# A nanobody against a DUF6922 domain-containing protein

The target was a DUF6922 domain-containing protein from the Microgenomates group.

Target sequence: MALPKFLQPCFPSYNVKNLDRNLDRKLIITEILNYGTERDLGWLTKTYSKKDLEQVLSKPEKGVWLKDVLAYWQKILGLKINRNDFQKAILDIHPHF

Starting nanobody, numbered sequentially along the chain: QVQLVETGGGLVQPGGSLKLSCAASGSVSGFVSRGWYRQAPGKQRELVATMMGGYTINSEDSVKGRFTISRDNAKNTVYLQMNSLKPEDTAVYYCNAYSPERGAEEYWGQGTQVTVSS

Predicted starting complex, target first:
């Protein structure tokens, strides 16, 4: 089950043709919440339930999240992400000086 | 430069209805989420209803079935239809918008007063 081509900008390291909505759901939800346009998020909301989104955000993928983005979606969905899990999920984009 | 302006607040009797509007001004594209929050005197600001990608994604339990969030993309405006109003709904209502561009910016309006009083 292929993803719509308009989602391609959310997946710079993948061809959306090769992603599966069920097998790759954690990746798909994560990338679209991090980088998606309103259109992309509209597709996400129509494709996955609120519970699906909550499951992914409650156990966020390590090292891939933008901090302010993860904090925002936590608030909007009314989630309380474990503090250690939240911190481990954050992408470190600042080199250590 | 983004400015959110709420309108439609006012004084209404219990059981009445109001429709709040929040228009965004400026060169605005890229809002991915919109929402309404409220703050009653002496209380913390609380979520009322929020949208993700144009769909309602969360709503506070005490307003479910009475309040509906909606939008008009052509007018860059989000609405809150408030029905069956109760004195407990008295608060300043704030609209919120979120854009992931330029550092994940959250935008807030100045608020509009809603007073439900007999």
């Amino acid at each position: 089950m292929a993803l719509p081509k308009f989602l391609q900008p959310c997946f710079p390291s993948y061809n959306v043709k090769n992603l599966d909505r069920n097998l790759d759901r954690k990746l798909i939800i994560t990338e679209i919440l991090n980088y998606g346009t309103e259109r992309d998020l509209g597709w996400l909301t129509k494709t996955y339930s609120k519970k699906d989104l909550e499951q992914v955000l409650s156990k966020p993928e390590k090292g891939v999240w933008l901090k302010d983005v993860l904090a925002y979606w936590q608030k909007i969905l009314g989630l309380k992400i474990n503090r250690n899990d939240f911190q481990k999920a954050i992408l470190d984009i600042h080199p250590h000086f | 430069q983004v400015q959110l302006v709420e309108t439609g607040g006012g004084l209404v009797q219990p059981g009445g209805s109001l429709k709040l509007s929040c228009a965004a001004s400026g060169s605005v594209s890229g809002f991915v989420s919109r929402g309404w929050y409220r703050q009653a005197p002496g209380k913390q600001r609380e979520l009322v209803a929020t949208m993700m990608g144009g769909y309602t994604i969360n709503s506070e339990d005490s307003v479910k079935g009475r309040f509906t969030i909606s939008r008009d993309n052509a007018k860059n405006t989000v609405y809150l239809q408030m029905n069956s109003l109760k004195p407990e709904d008295t608060a300043v209502y704030y609209c919120n918008a979120y854009s992931p561009e330029r550092g994940a910016e959250e935008y807030w309006g100045q608020g509009t007063q809603v007073t439900v009083s007999s």

All structures and effects on binding were computed predictions, not measurements.

## The aromatic patch and the CDR2 flank

Variant p.Ser33Tyr/p.Tyr98Gln had a greatly decreased predicted affinity relative to the starting parent. In the parent, CDR1 Ser33 hydrogen-bonded to target Tyr72 and lay against both it and target Trp73, while CDR3 Tyr98 also met that tyrosine. The variant could not be placed reliably, so crowding at 33 and lost ring contact at 98 were only possible explanations.

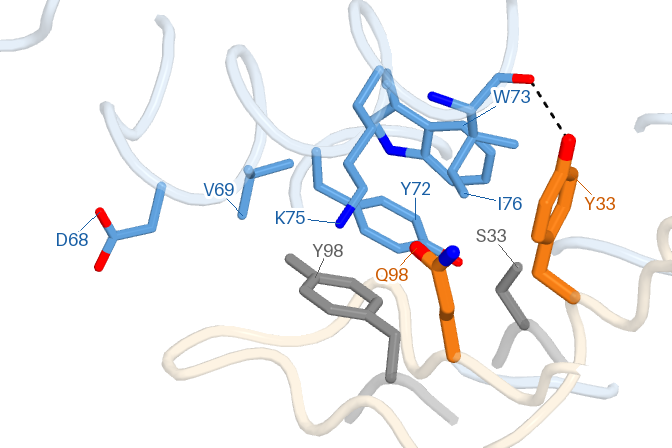
The site of p.Ser33Tyr/p.Tyr98Gln near target Tyr72 and Trp73, with old side chains gray, new ones orange and target residues blue. These views use one predicted model apiece and draw its polar contacts as dashes; the description keeps to bonds found in a majority of the models.

Within the binder, p.Gly53Asp/p.Pro100Leu sharply decreased predicted affinity. CDR2 Gly53 had grazed target Glu38, Leu41 and Gly42, and CDR3 Pro100 had brushed target Gly36. No trustworthy complex emerged. An aspartate might have crowded or repelled the target glutamate, but the two replacements could not be separated.

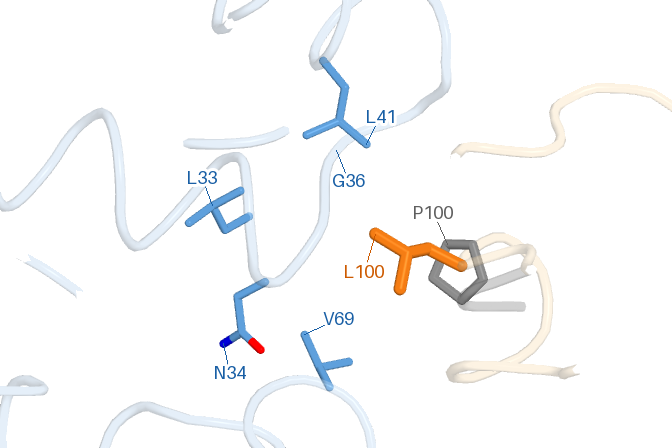
The p.Pro100Leu site with target Asn34, Gly36 and Val69.

Versus the parent, p.Gly53Gln/p.Ile57Tyr was predicted to be a far weaker binder. CDR2 Ile57 had rested on target Lys50 and Leu77. Both replacements added bulk facing the target, perhaps too much, though the binding mode was too uncertain to tell.

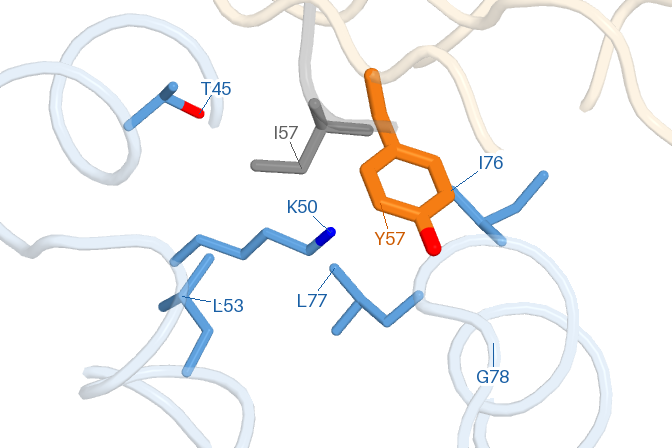
The p.Ile57Tyr replacement laid onto the parent's pose, near target Lys50, Ile76 and Leu77.

Through p.Tyr55Leu/p.Tyr98Phe, the binder's predicted affinity rose, and this design became the parent. CDR2 Tyr55 had covered target Gly42, Thr45 and Lys46; leucine met target Thr45 and Lys50. Phe98 kept target Tyr72 and added Val69, plausibly because a ring without a hydroxyl suited that nonpolar neighbor. Binder Gly54 gained a backbone hydrogen bond to target Thr45, while binder Asn58 lost its bonds to target Lys50 and Ile76. Neither replacement could claim the gain alone.

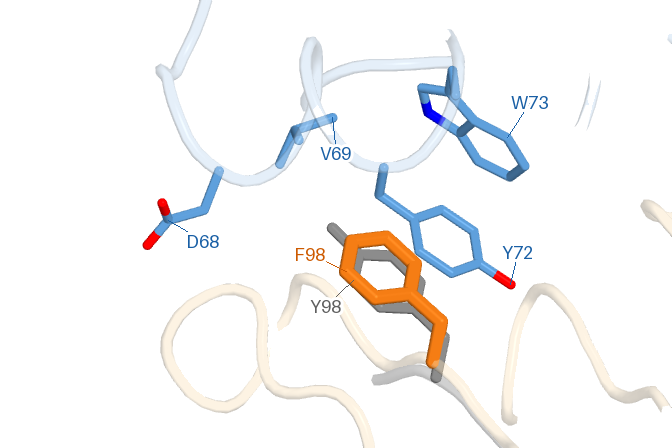
The p.Tyr98Phe replacement beside target Val69 and Tyr72.

Variant p.Gly30Tyr/p.Leu55Arg behaved as a compromised binder in the model. CDR1 Tyr30 reached target Thr37, whereas glycine had only skimmed target Glu38. Arg55 kept target Thr45 but left Lys50, possibly repelled by its like charge, and the backbone bond from binder Gly54 disappeared.

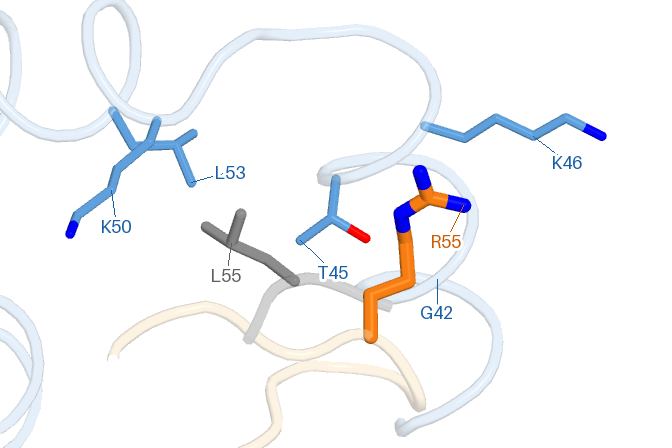
The p.Leu55Arg replacement near target Thr45, Lys46 and Lys50.

Predicted binding with p.Gly30Ala/p.Met52Gly worsened greatly, and no dependable arrangement was found. Binder Gly30 had been peripheral, but CDR2 Met52 had nestled among target Leu53, Trp73 and Leu77. Emptying that hydrophobic hollow seemed the likelier cause.

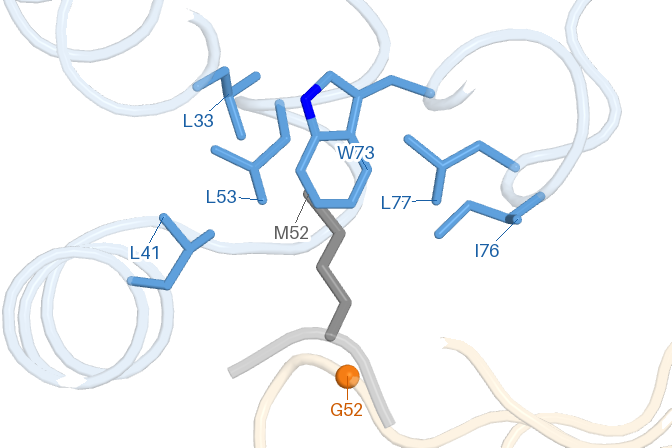
The p.Met52Gly replacement laid onto the parent's pose, among target Leu53, Trp73 and Leu77.

Variant p.Gly53Ser had a lower predicted affinity than the parent. Glycine had lightly touched target Leu41, Gly42 and Thr45. Serine leaned on target Leu41 and made hydrogen bonds to target Thr45 and the Glu38 backbone. Yet binder Met52 lost target Leu53 and Leu77, and binder Ser33 lost target Trp73. Even a small side chain here apparently shifted the loop, trading hydrophobic burial for polar contacts.

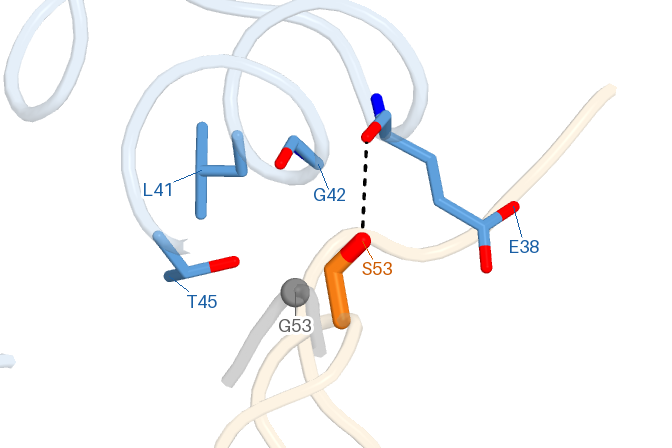
The p.Gly53Ser replacement facing target Glu38, Leu41 and Thr45.

The p.Leu55Trp/p.Phe98Leu change left predicted affinity about the same, and the parent was retained. Trp55 added target Ser49 and Leu53 to leucine's contacts and hydrogen-bonded to the target Thr45 backbone. Leu98 kept target Tyr72 but exchanged Val69 for Trp73. Binder Met52 and Ile57 lost target Leu53 and Leu77, respectively, so gains and losses may have cancelled.

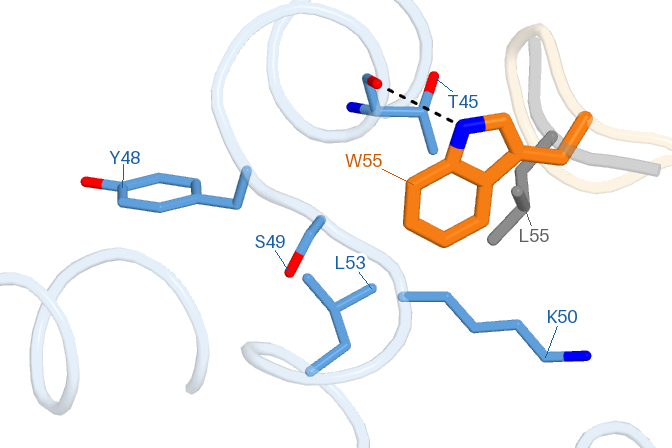
The p.Leu55Trp replacement with target Thr45, Ser49, Lys50 and Leu53.

Against the parent, p.Phe31Tyr/p.Met52Ser was probably the weaker binder, as modelled. Either ring at CDR1 position 31 scarcely reached target Glu38. Ser52 retained only target Trp73, giving up Leu53 and Leu77, which suggested that a short polar side chain could not fill the hollow.

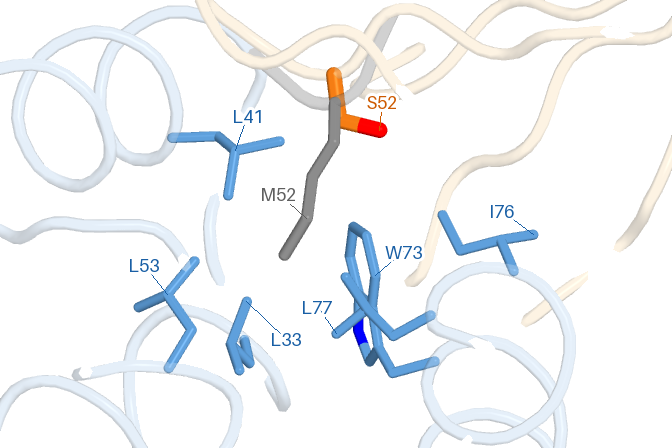
The p.Met52Ser replacement among target Leu53, Trp73 and Leu77.

## CDR3 and its surroundings

With p.Phe98Leu/p.Glu106Ile, predicted affinity fell steeply. Leu98 again traded target Val69 for Trp73. Ile106 stayed against target Tyr72 but could not form glutamate's salt bridge to target Lys75. That loss was a plausible cost, although Leu98 might have carried a penalty that Trp55 had earlier masked.

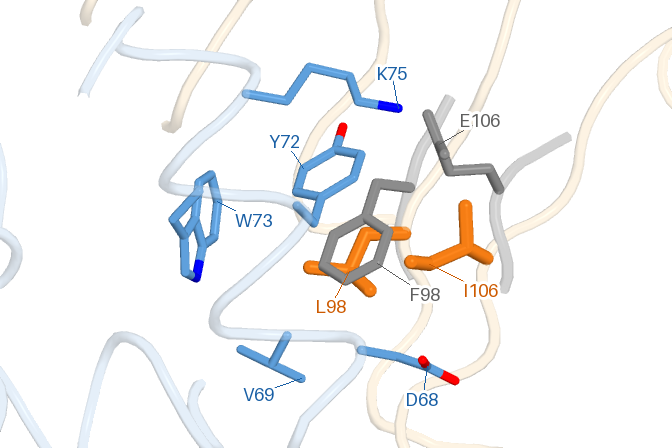
The p.Phe98Leu/p.Glu106Ile replacements near target Val69, Tyr72 and Lys75.

Variant p.Ser33Thr/p.Phe98Leu was modelled as a severely compromised binder. Thr33 preserved serine's hydrogen bond and ring contacts, but Leu98 touched only target Tyr72. Binder Val32 lost target Thr37, and binder Met52 lost target Leu53. Threonine's extra methyl may have disturbed a tight fit, though these shifts did not fully explain so large a drop.

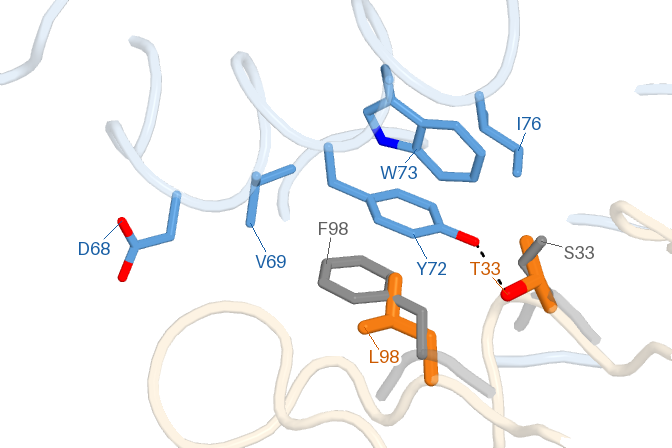
The p.Ser33Thr/p.Phe98Leu replacements beside target Tyr72 and Trp73.

Predicted binding with p.Pro100Leu improved, making this design the parent. Proline had only brushed target Asn34, Gly36 and Val69; leucine settled against all three and target Tyr35. Its longer nonpolar side chain probably filled unused space. The result also pointed to Asp53 as the trouble in the earlier pairing, albeit in a different parent.

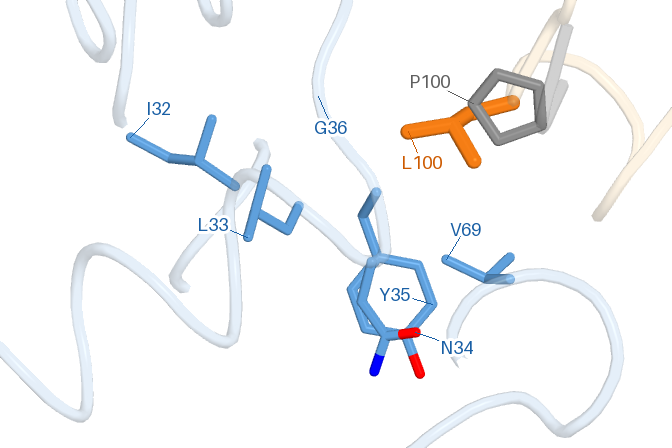
The p.Pro100Leu replacement with target Asn34, Tyr35, Gly36 and Val69.

Variant p.Asn96Met/p.Glu106Tyr roughly matched the parent's predicted affinity and was not carried forward. Met96 pressed against target Tyr72, which asparagine had hardly reached. Tyr106 also lay on that ring but gave up the salt bridge to target Lys75. The bridge thus appeared dispensable here, perhaps offset by extra cover on the ring.

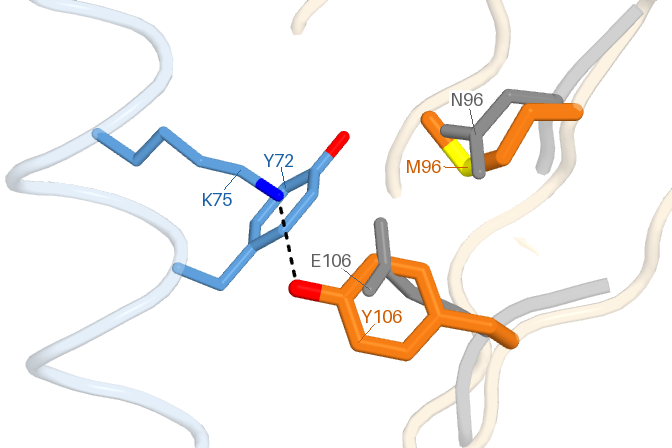
The p.Asn96Met/p.Glu106Tyr replacements beside target Tyr72 and Lys75.

The p.Gly53Glu/p.Ile57Leu change decreased the binder's predicted affinity. Leu57 touched target Ile76 and Leu77, just as isoleucine had. Glu53 met target Gly42 and made a backbone bond to target Thr45, but brought negative charge close to target Glu38. Binder Met52 lost target Leu53 and Ile76. Repulsion probably compounded the displacement already seen with serine.

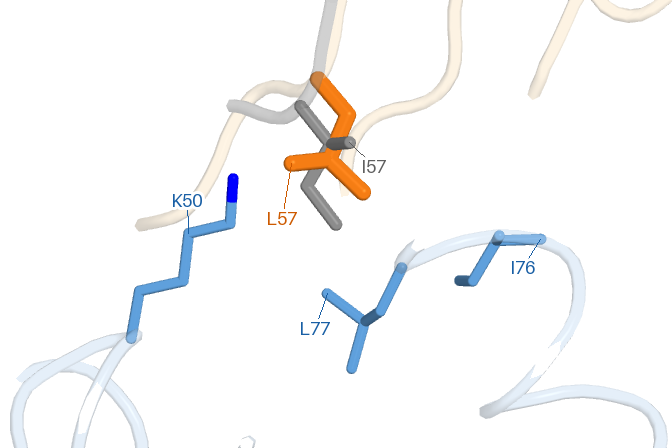
The p.Ile57Leu replacement near target Ile76 and Leu77.

Compared with the parent, p.Val28Ile/p.Phe98Tyr was expected to be the weaker binder. CDR1 position 28 remained marginal to the interface. Tyr98 hydrogen-bonded to the target Asp68 backbone but left target Val69, while binder Leu100 and Ala104 lost target Asn34 and Asp68, respectively. Accommodating the hydroxyl may have unsettled CDR3.

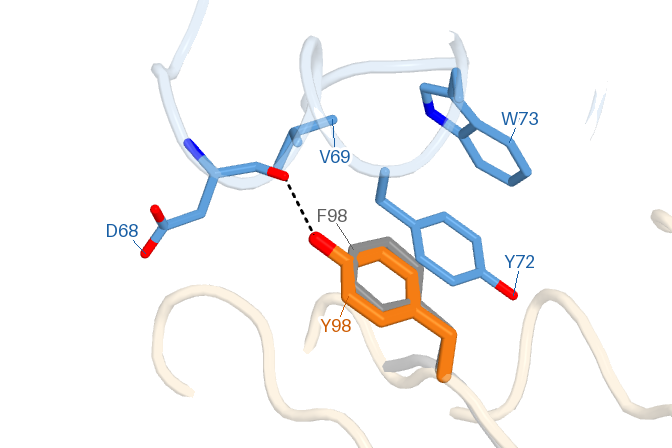
The p.Phe98Tyr replacement near target Asp68, Val69 and Tyr72.

## The central contacts and the rim

Through p.Ser33Ala/p.Met52Pro, predicted affinity dropped sharply. Ala33 lacked serine's hydrogen bond and only grazed target Tyr72. Pro52 kept target Trp73 but lost Leu53, Ile76 and Leu77. Binder Val32 and Phe98 also slipped off target Trp73 and Val69, respectively, suggesting a general loosening of the center.

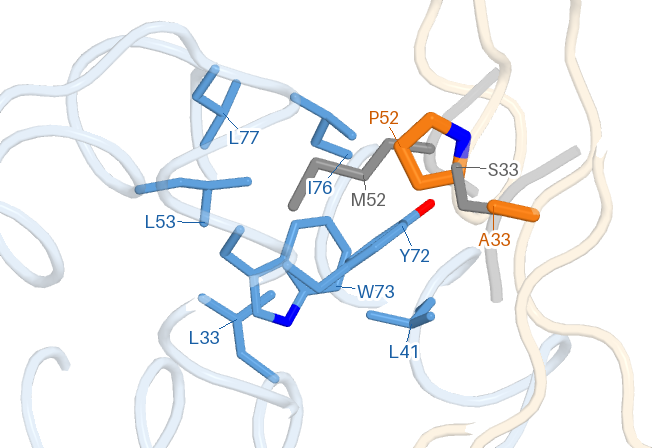
The p.Ser33Ala/p.Met52Pro replacements with target Leu53, Tyr72, Trp73 and Leu77.

Variant p.Phe31His/p.Ser33Val behaved as a much poorer binder in the prediction. His31, like phenylalanine, made little contact. Val33 still touched target Tyr72 and Trp73 but offered no hydrogen bond, and binder Met52 moved from target Leu53, Ile76 and Leu77 toward Leu41 and Thr45. As with threonine, branching at 33 may have disturbed the neighboring fit.

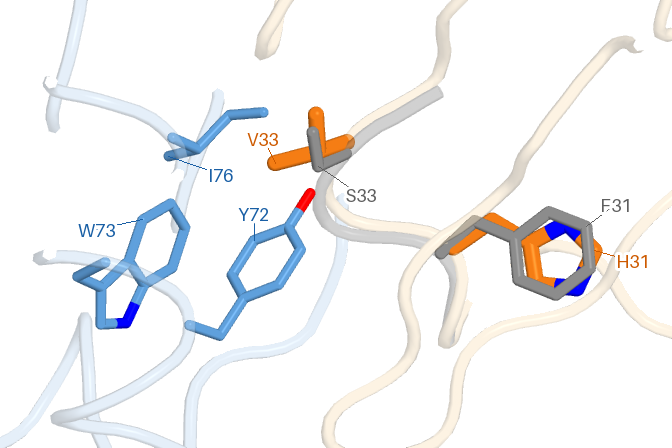
The p.Phe31His/p.Ser33Val design, with target Tyr72, Trp73 and Ile76.

Modelled binding with p.Thr56Ile/p.Ala104Pro improved, and this design became the parent. Neither residue at CDR2 position 56 had lasting target contact. Pro104 kept alanine's contact with target Asp68 and added Val69, and binder Asn96 gained a hydrogen bond to target Tyr72. Binder Val32 lost target Thr37, and binder Leu100 lost target Asn34 and Gly36. Proline may have stiffened CDR3 usefully, but an indirect contribution from Ile56 could not be excluded.

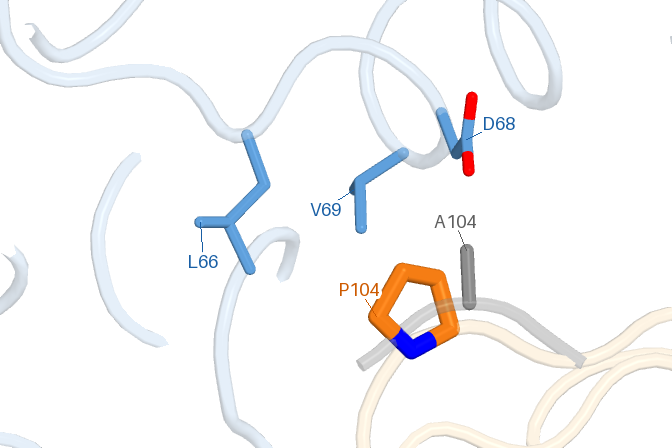
The p.Ala104Pro replacement beside target Leu66, Asp68 and Val69.

Variant p.Val32Thr/p.Phe98Tyr had a far lower predicted affinity than the parent. Thr32 kept valine's contacts with target Leu41 and Trp73 and added a hydrogen bond to the target Gly36 backbone. Tyr98 again left target Val69, and binder Ser33 no longer nestled against the two target rings. Both new hydroxyls probably suited these nonpolar surroundings poorly.

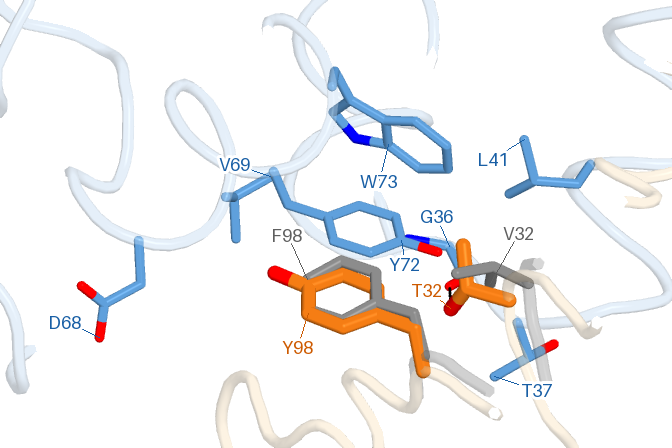
The p.Val32Thr/p.Phe98Tyr replacements with target Gly36, Leu41, Val69 and Trp73.

## The whole interface

The best design carried p.Tyr55Leu/p.Thr56Ile/p.Tyr98Phe/p.Pro100Leu/p.Ala104Pro. It was predicted to bind far better than the starting nanobody, with a confidently modelled interface.

Final sequence: QVQLVETGGGLVQPGGSLKLSCAASGSVSGFVSRGWYRQAPGKQRELVATMMGGLIINSEDSVKGRFTISRDNAKNTVYLQMNSLKPEDTAVYYCNAFSLERGPEEYWGQGTQVTVSS

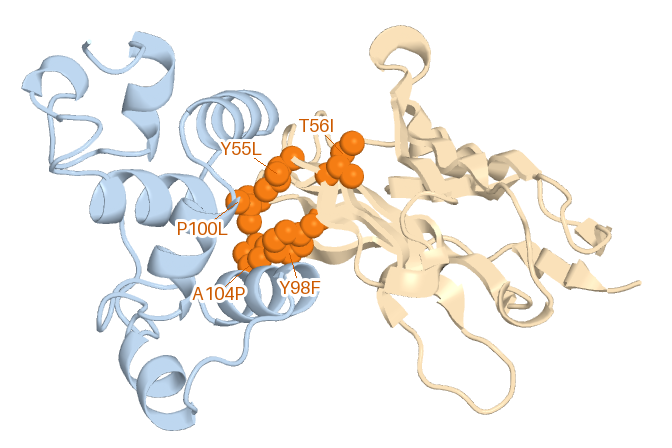
The final complex, with the target pale blue, the binder pale orange and side chains differing from the start as orange spheres.

The predictions favored a binder centered on target Tyr72, Trp73 and the adjoining hydrophobic hollow. That meant small, hydrogen-bonding Ser33, nonpolar Val32, and long, flexible Met52 reaching target Leu33, Leu53, Ile76 and Leu77. Glycine at 53 appeared to preserve that fit, with hydrophobic residues at 55 and 57 covering the flank. In CDR3, they favored Phe98 and Pro104 against target Val69, and Leu100 toward target Tyr35. Binder Arg71 and Glu106 formed salt bridges with target Glu38 and Lys75, though the first went untested and the second seemed replaceable.

The predictions argued against shortening Met52, altering Ser33, adding a side chain at 53, placing like charges together, and putting hydroxyls at 32 or 98. Most of these preferences were inferred from paired replacements. Across the designs, a new hydrogen bond seldom appeared to repay lost hydrophobic contact.